The target is a bacterial nitroreductase domain-containing protein.

Target sequence: MLPEGSYLYDAKNHQLNLIVEGDYRGAVAGGQAFVKSAPVSLVLISNLSRFGDTKNAHTQLMGAMDAGIVSQNISIFCSAANLATVPRASMDNNQLKKVLKLKDTQVPMMNHPVGYFK

Starting minibinder sequence: MTLIEKIAVLAELLAEAGLAGDDASIQIRLVIEKDVDDPKESRIDDEDFKDEPMGYELNKRLREFFNG

Predicted structure:
């Protein structure tokens, strides 16, 4: 049984790497309480430095567009796998940057709570 | 497959496609609840999705197509 916490999936080694143990679903939920009961949430982090200055609006727009593309692929995959999910942009970015140990150039853009249907 | 194993497949497919990964423009982090591998506890009520934008209806119809 995995401890509750924030993880990074390491595709090269086929493993989950624990970043911080604890219940951080509240930070993902923001103002929408149902997210606190999700078994897992996928948080999409833009590495904005790949586009340029992180304070530049165009840079943030490019990061958000890529997040939207990834988000739609998550939705299609989950639909095919009979998993419940919904794309969301609402979350507590400041808290997430702390608990996920994000660099100043990394920004939470979207999230997907995922689980089996009740 | 467990829920986490299915998500790992998704993460690896996105990485192979160049859409996500540690050094990609998008990195995916997982926030995991304690009982995620218990099938009875790894559920979500999709009634809570009704207030979300247009993607809710599309995903519902795609799911019916794929799994009907």
């Amino acid at each position: 049984m995995l401890p509750e916490g924030s993880y990074l999936y390491d595709a090269k080694n086929h493993q989950l790497n624990l970043i911080v143990e604890g219940d951080y679903r509240g930070a993902v939920a923001g103002g929408q309480a149902f997210v606190k009961s999700a078994p897992v949430s996928l948080v999409l982090i833009s590495n904005l430095s790949r586009f340029g200055d992180t304070k530049n609006a165009h840079t943030q727009l490019m990061g958000a567009m890529d997040a939207g593309i990834v988000s739609q692929n998550i939705s299609i995959f989950c639909s095919a796998a009979n998993l419940a999910t919904v794309p969301r942009a609402s979350m507590d970015n400041n808290q997430l940057k702390k608990v996920l140990k994000l660099k100043d150039t990394q920004v939470p853009m979207m999230n997907h709570p995922v689980g089996y249907f009740k | 497959m467990t829920l986490i194993e299915k998500i790992a497949v998704l993460a690896e497919l996105l990485a192979e496609a160049g859409l996500a990964g540690d050094d990609a423009s998008i990195q995916i982090r997982l926030v995991i609840e304690k009982d995620v591998d218990d099938p009875k506890e790894s559920r979500i009520d999709d009634e809570d999705f009704k207030d979300e934008p247009m993607g809710y209806e599309l995903n519902k119809r795609l799911r019916e197509f794929f799994n009907g």

All structures and outcomes here are computer predictions rather than measurements, and real binding may differ.

## Trimming Ile26

The p.Ile26Val mutant, modelled with the target, seems to bind about as well as the starting design. On the binder's strand, Ile26 nestles among target Leu44, Ser46, Asp66, Ala67 and Val70. The shorter valine lets go of Ser46 and Ala67 but holds the rest, which is apparently enough. The starting design stays.

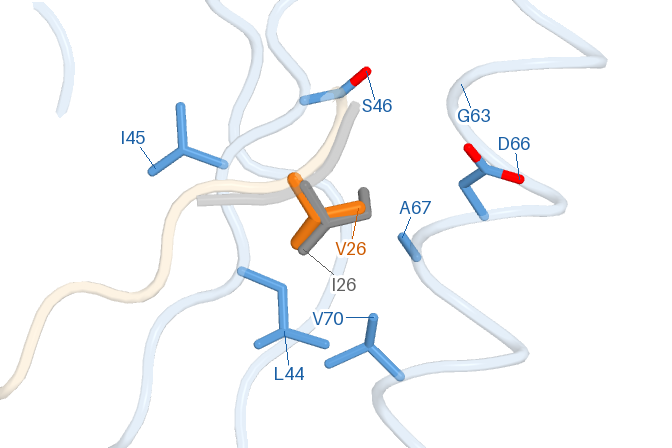
Close-up of p.Ile26Val, with the old side chain in gray, the new one in orange, and target residues including Leu44, Asp66 and Val70 in blue. Each close-up shows one of several predicted models, with close polar atoms joined by dashes; some don't hold up in repeat predictions, and the text doesn't count them.

## Swapping Arg29 and Asn67

With p.Arg29Tyr and p.Asn67His, estimated affinity is higher than the starting design's. Arg29, on the binder's strand, touches target Leu8 and Leu100 and hydrogen-bonds to the Leu100 backbone. Tyrosine gives up that bond but adds target Ile19, Ile45 and Leu102, plus a hydrogen bond to Gln106. A ring with a polar tip plausibly suits this greasy patch.

In the binder's third helix, His67 keeps asparagine's bond to the backbone of target Ser79 and adds one to that of Ala80. Either swap could be responsible, and both carry forward.

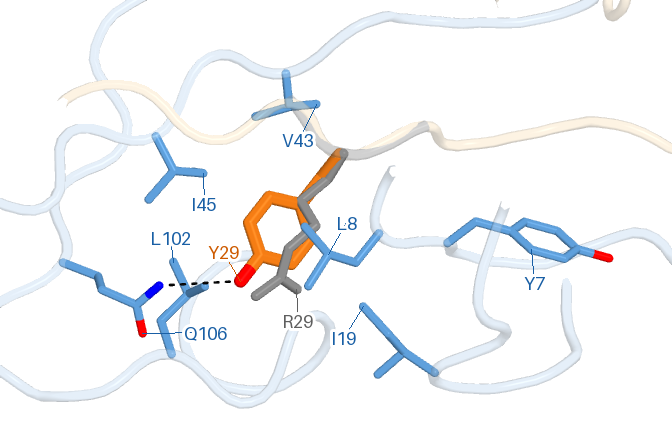
Close-up of p.Arg29Tyr with target Leu8, Ile19, Ile45, Leu102 and Gln106.

## Lysine at 27

For the binder carrying p.Gln27Lys, predicted association is on par with the best design so far. Lysine keeps the strand's backbone pairing with target Ile45 and trades glutamine's hydrogen bond to target Gln106 for contact with Leu8 and Asn47. Binder Tyr29 also loses its bond to Gln106. The trade looks even, and Gln27 stays.

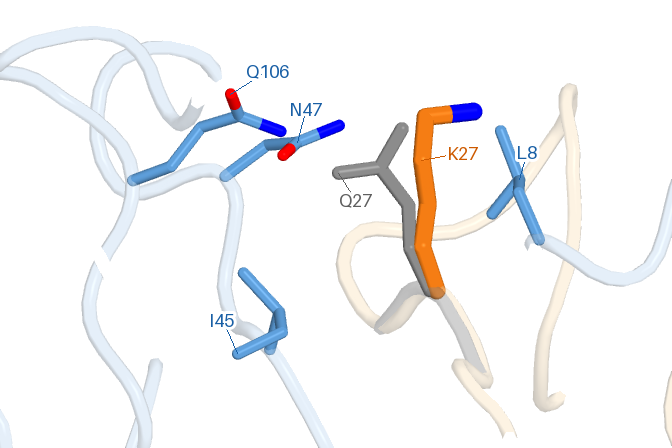
Close-up of p.Gln27Lys with target Leu8, Ile45, Asn47 and Gln106.

## Methionine at 44

With p.Ile44Met in place, the binder is expected to match the best design so far. Ile44 sits in a binder loop against target Ala38, Pro39, Pro113, Val114 and Gly115, its backbone bonded to Tyr116 and Lys118. Methionine preserves all this and reaches target Phe34. Either hydrophobic side chain seems to do the job, so Ile44 remains.

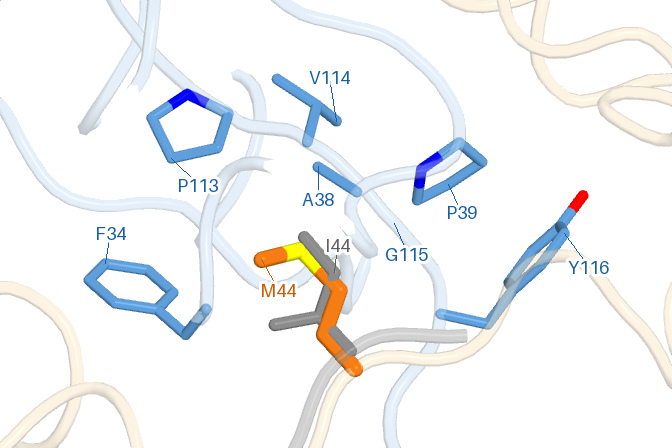
Close-up of p.Ile44Met with target Phe34, Ala38, Pro39 and Pro113 through Tyr116.

## Swapping Leu14 and Arg63

The mutant with p.Leu14Phe and p.Arg63Met is, as modelled, a weaker binder than the best design so far. Leu14, in the binder's first helix, rests on target Asn73, and phenylalanine extends to Val70 and Ile74. In the third helix, Met63 keeps arginine's contacts with target Ser79 and Phe117 and adds Asn82.

Binder Ile7 loses target Val114, but the contacts don't clearly explain the decline or assign it to either swap. Both are dropped.

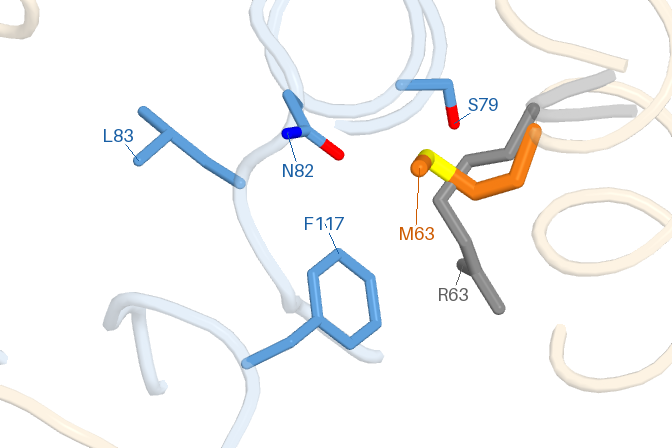
Close-up of p.Arg63Met with target Ser79, Asn82, Leu83 and Phe117.

## Threonine at 14

The p.Leu14Thr mutant's affinity is estimated to be lower than that of the best design so far. Threonine touches target Val70 instead of Asn73. It is smaller, more polar and less comfortable in a helix than leucine, any of which might matter. Since the phenylalanine mutant also fell back, leucine's shape may suit this spot, and it stays.

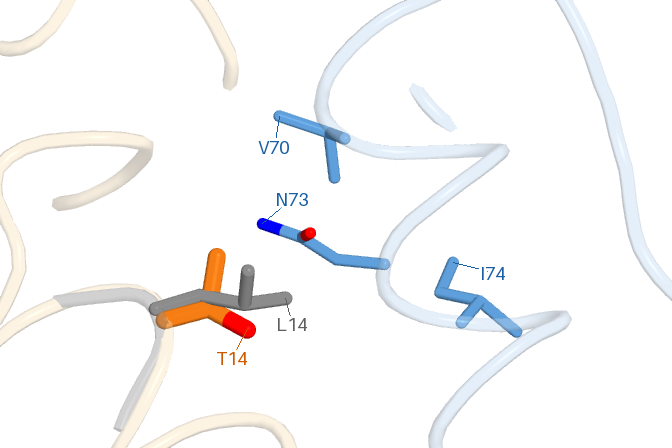
Close-up of p.Leu14Thr with target Val70, Asn73 and Ile74.

## Swapping Leu19 and Glu52

With p.Leu19Ile and p.Glu52Thr, predicted association is level with the best design so far. Both sit in binder loops. Leu19 leans on target Ile69, whereas isoleucine only grazes that area. Thr52 keeps glutamate's hydrogen bond to target Gln32 and contact with Val86, but loses the salt bridge to Arg88. That bridge seems dispensable, though neither swap is kept.

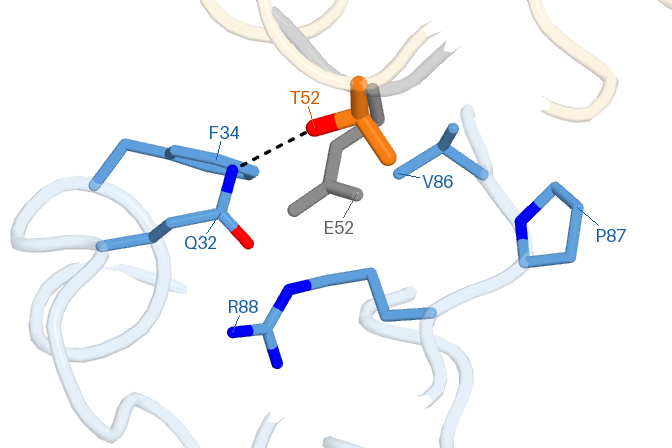
Close-up of p.Glu52Thr with target Gln32, Val86 and Arg88.

## Swapping Phe49 and Asn59

Carrying p.Phe49Leu and p.Asn59Ser, the binder is predicted to keep pace with the best design so far. In its second helix, leucine covers the same target residues as Phe49: Phe34, Ala84, Thr85 and Val86. An aromatic ring therefore seems optional. In the third helix, Ser59 replaces asparagine's hydrogen bond to target Ser75 with one from its own backbone to Ser79. Neither swap carries forward.

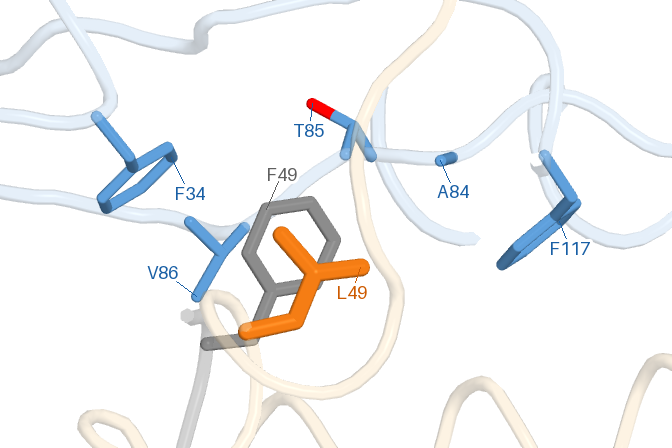
Close-up of p.Phe49Leu with target Phe34, Ala84, Thr85 and Val86.

## Swapping Lys6 and Met54

Modelled with the target, the mutant with p.Lys6Val and p.Met54Leu seems to bind no differently from the best design so far. In the binder's first helix, valine loses lysine's hydrogen bond to target Tyr116, keeps Leu83 and picks up Phe77. In the third, leucine gives up methionine's hold on target Pro87 and Arg88. The losses look minor or offset, and the design is unchanged.

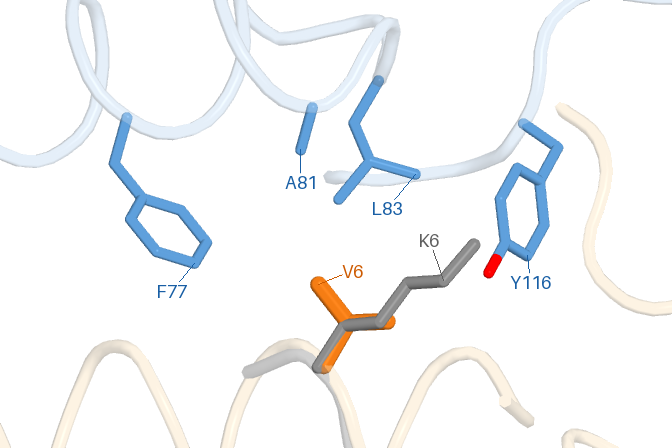
Close-up of p.Lys6Val with target Phe77, Ala81, Leu83 and Tyr116.

## Swapping Lys6 and Ile44

With p.Lys6Phe and p.Ile44Glu, estimated affinity is far below that of the best design so far. Phe6 loses the bond to target Tyr116 but lies against Phe77, Ala81 and Leu83, much as valine did. Glu44 keeps no lasting contact with the target, losing both isoleucine's hydrophobic seat and its backbone bonds to Tyr116 and Lys118.

Burying a charge is costly, so glutamate is the likelier culprit, although it isn't tested alone. Both swaps are discarded.

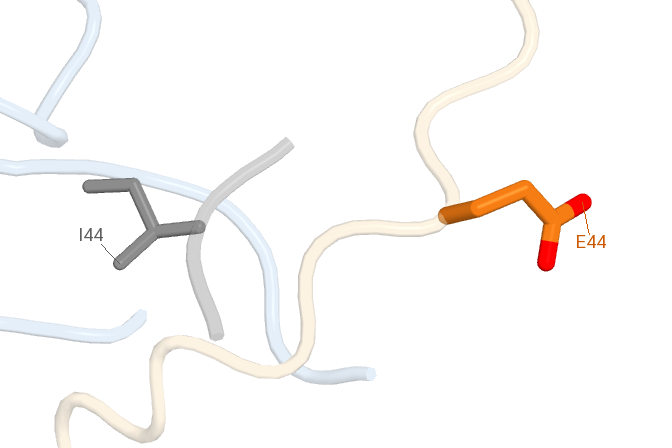
Close-up of p.Ile44Glu, with the old binder overlaid on the new pose.

## Alanine at 52

For the binder carrying p.Glu52Ala, association is computed to be on par with the best design so far. Alanine loses the hydrogen bond to target Gln32 and the salt bridge to Arg88, and only brushes Gln32 and Val86. Water may compete for those polar interactions, leaving them little net value. Glu52 stays.

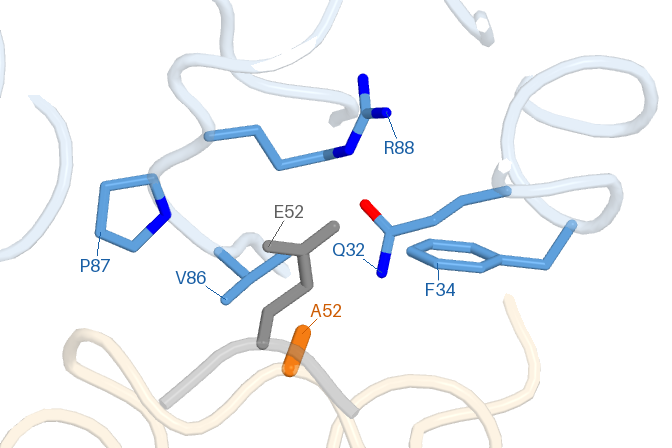
Close-up of p.Glu52Ala with target Gln32, Val86 and Arg88.

## Arginine at 27

With p.Gln27Arg in place, the binder is expected to equal the best design so far. Like lysine, arginine touches target Leu8 and keeps the backbone pairing with Ile45, while binder positions 27 and 29 both lose their bonds to target Gln106. The backbone probably matters more here than the choice of long polar side chain. Gln27 remains.

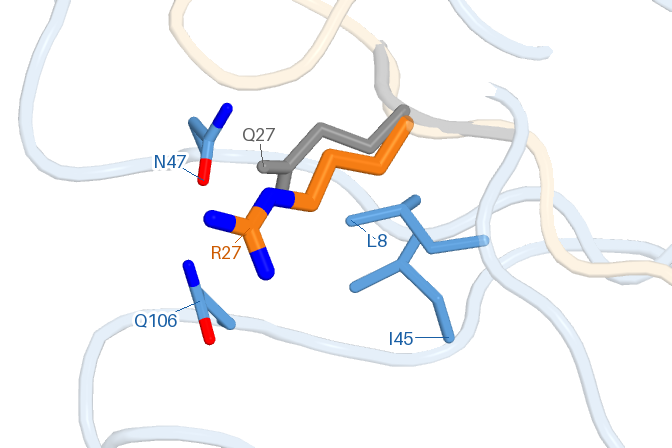
Close-up of p.Gln27Arg with target Leu8, Ile45, Asn47 and Gln106.

## Swapping Ile26 and Glu41

The mutant with p.Ile26Val and p.Glu41Phe appears in the model to bind as well as the best design so far. Val26 again retains target Leu44, Asp66 and Val70 while losing Ser46 and Ala67. At binder loop position 41, phenylalanine skims target Pro39 just as glutamate does, so the ring finds little to cover. Neither swap is adopted.

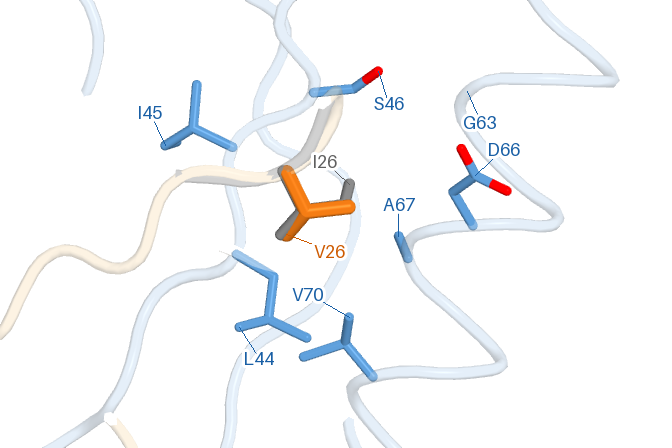
Close-up of p.Ile26Val with target Leu44, Ser46, Asp66, Ala67 and Val70.

## Swapping Glu33 and Glu52

With p.Glu33Pro and p.Glu52Ala, estimated affinity is close to that of the best design so far. Glu33, just past the binder's strand, touches target Arg25 and Pro39 and sits near the like-charged Glu4. Proline keeps those contacts and removes the charge, but it lacks an amide hydrogen and loses the backbone bond to Pro39. These effects may cancel. Ala52 holds only target Val86, and both swaps are set aside.

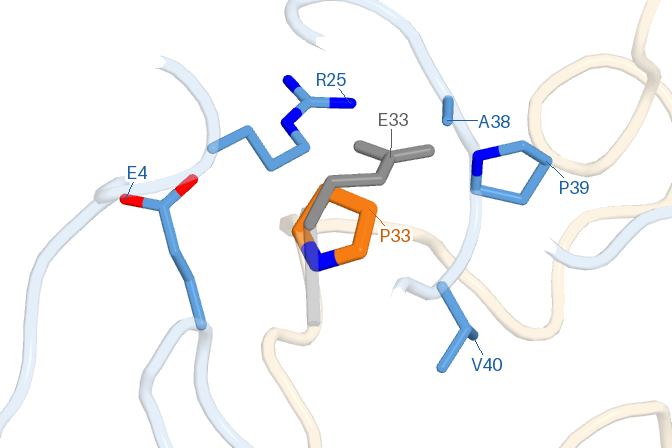
Close-up of p.Glu33Pro with target Glu4, Arg25 and Pro39.

## Swapping Glu12 and Ala24

For the binder carrying p.Glu12Asp and p.Ala24Asn, predicted association is comparable to the best design so far. In its first helix, Glu12 rests against target His14, while the shorter aspartate hydrogen-bonds to both His14 and Tyr9. In a binder loop, Asn24 stays as loosely placed near target Asn47 and Arg50 as alanine. The new bonds bring no evident gain, and the design stands.

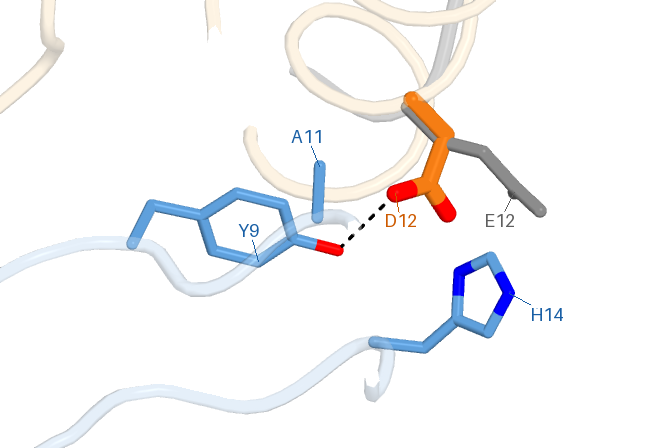
Close-up of p.Glu12Asp with target Tyr9, Ala11 and His14.

## Swapping Asp23 and Arg43

With p.Asp23Trp and p.Arg43Val in these binder loops, predicted binding matches the best design so far. Trp23 keeps its backbone bond to target Arg50 and adds contact with Ala11. Val43 still touches target Tyr116 and Lys118 but lacks arginine's bond to the Phe117 backbone. Neither original charge looks essential, and neither swap is kept.

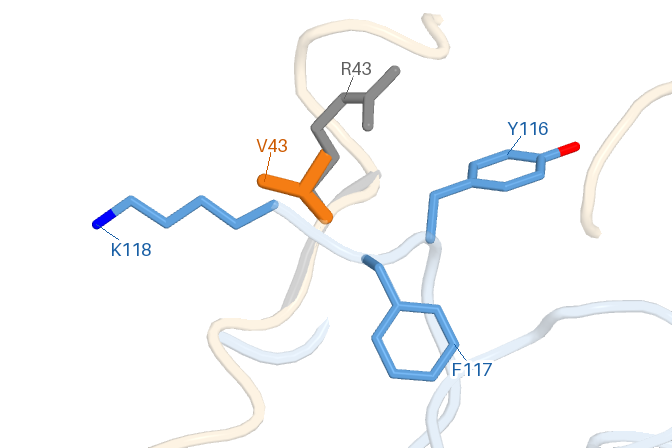
Close-up of p.Arg43Val with target Tyr116, Phe117 and Lys118.

## Swapping Lys34 and Phe49

The modelled mutant with p.Lys34Tyr and p.Phe49Gln seems a weaker binder than the best design so far. Binder loop residue Lys34 touches target Glu4 and bonds to it through the backbone, but tyrosine comes away. Gln49 keeps target Val86 and loses Phe34, Ala84 and Thr85. Leucine held that whole patch, so glutamine may be too polar, though the loss at 34 could matter too. Both are dropped.

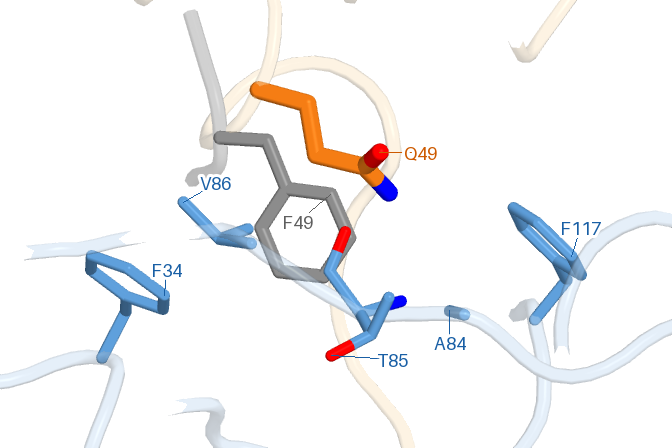
Close-up of p.Phe49Gln with target Phe34, Ala84, Thr85 and Val86.

## Lysine at 33

The p.Glu33Lys mutant's estimated affinity is higher than that of the best design so far. Lysine keeps the contacts with target Arg25 and Pro39 and no longer puts a negative charge beside target Glu4. Unlike proline, it also preserves the backbone bond to Pro39, and that combination may explain the gain. Binder Met1, Leu3 and Lys6 also add contacts around target Gly115 and Tyr116. The swap carries forward.

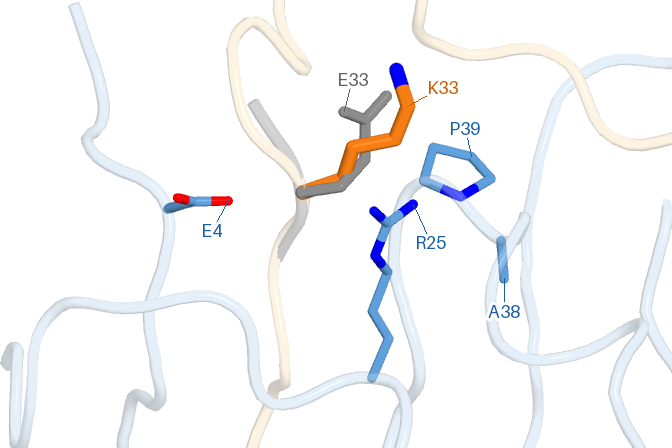
Close-up of p.Glu33Lys with target Glu4, Arg25 and Pro39.

## Swapping Glu12 and Asp51

For the binder carrying p.Glu12Asp and p.Asp51Glu, predicted association is favored over the best design so far. Asp12 again hydrogen-bonds to target Tyr9 and His14. In the binder's second helix, Asp51 has no lasting target contact, but the longer glutamate bonds to target Gln32 and meets Phe34. Binder Asp23 also gains a salt bridge to target Lys12.

Asp12 brought no gain in its earlier pairing, which hints at Glu51, but neither is tested alone. Both are kept.

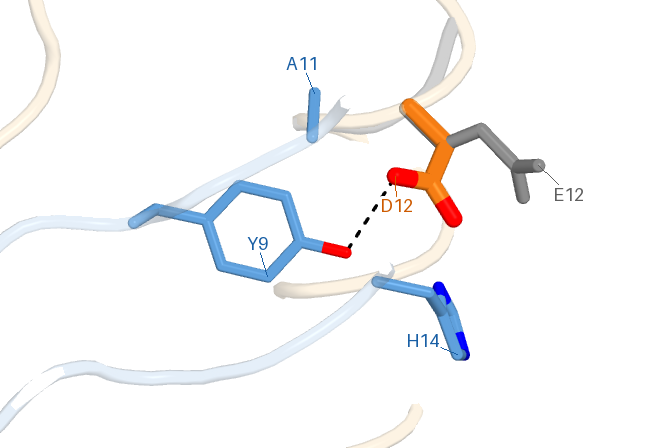
Close-up of p.Glu12Asp with target Tyr9, Ala11 and His14.

## What the target wants

The best design overall carries p.Glu12Asp, p.Arg29Tyr, p.Glu33Lys, p.Asp51Glu and p.Asn67His. It is predicted to bind far better than the starting design, with a confidently modelled interface.

Final sequence: MTLIEKIAVLADLLAEAGLAGDDASIQIYLVIKKDVDDPKESRIDDEDFKEEPMGYELNKRLREFFHG

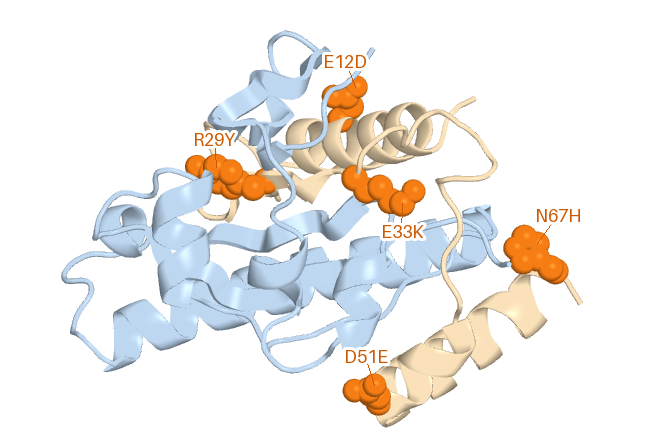
The final complex, with the target in pale blue, the binder in pale orange, and side chains that differ from the start as orange spheres.

The predictions favor a binder whose strand, residues 26 to 32, pairs with target strands on both sides and presents hydrophobic side chains, including isoleucine or valine at 26. Binder Leu3, Ile7, Leu10 and Leu13 add a greasy helix face over target Val40, Leu42, Ile74 and Phe77. Leucine is preferred at binder position 14, isoleucine or methionine at 44, and phenylalanine or leucine at 49.

Around that core, the predictions favor lysine at binder position 33, Tyr29 together with His67, and Asp12 together with Glu51. Positions 27 and 52 tolerate several side chains. They argue against a negative charge facing target Glu4, against threonine at binder position 14 and, with less certainty because those swaps came in pairs, against a charge at 44 or a polar side chain at 49.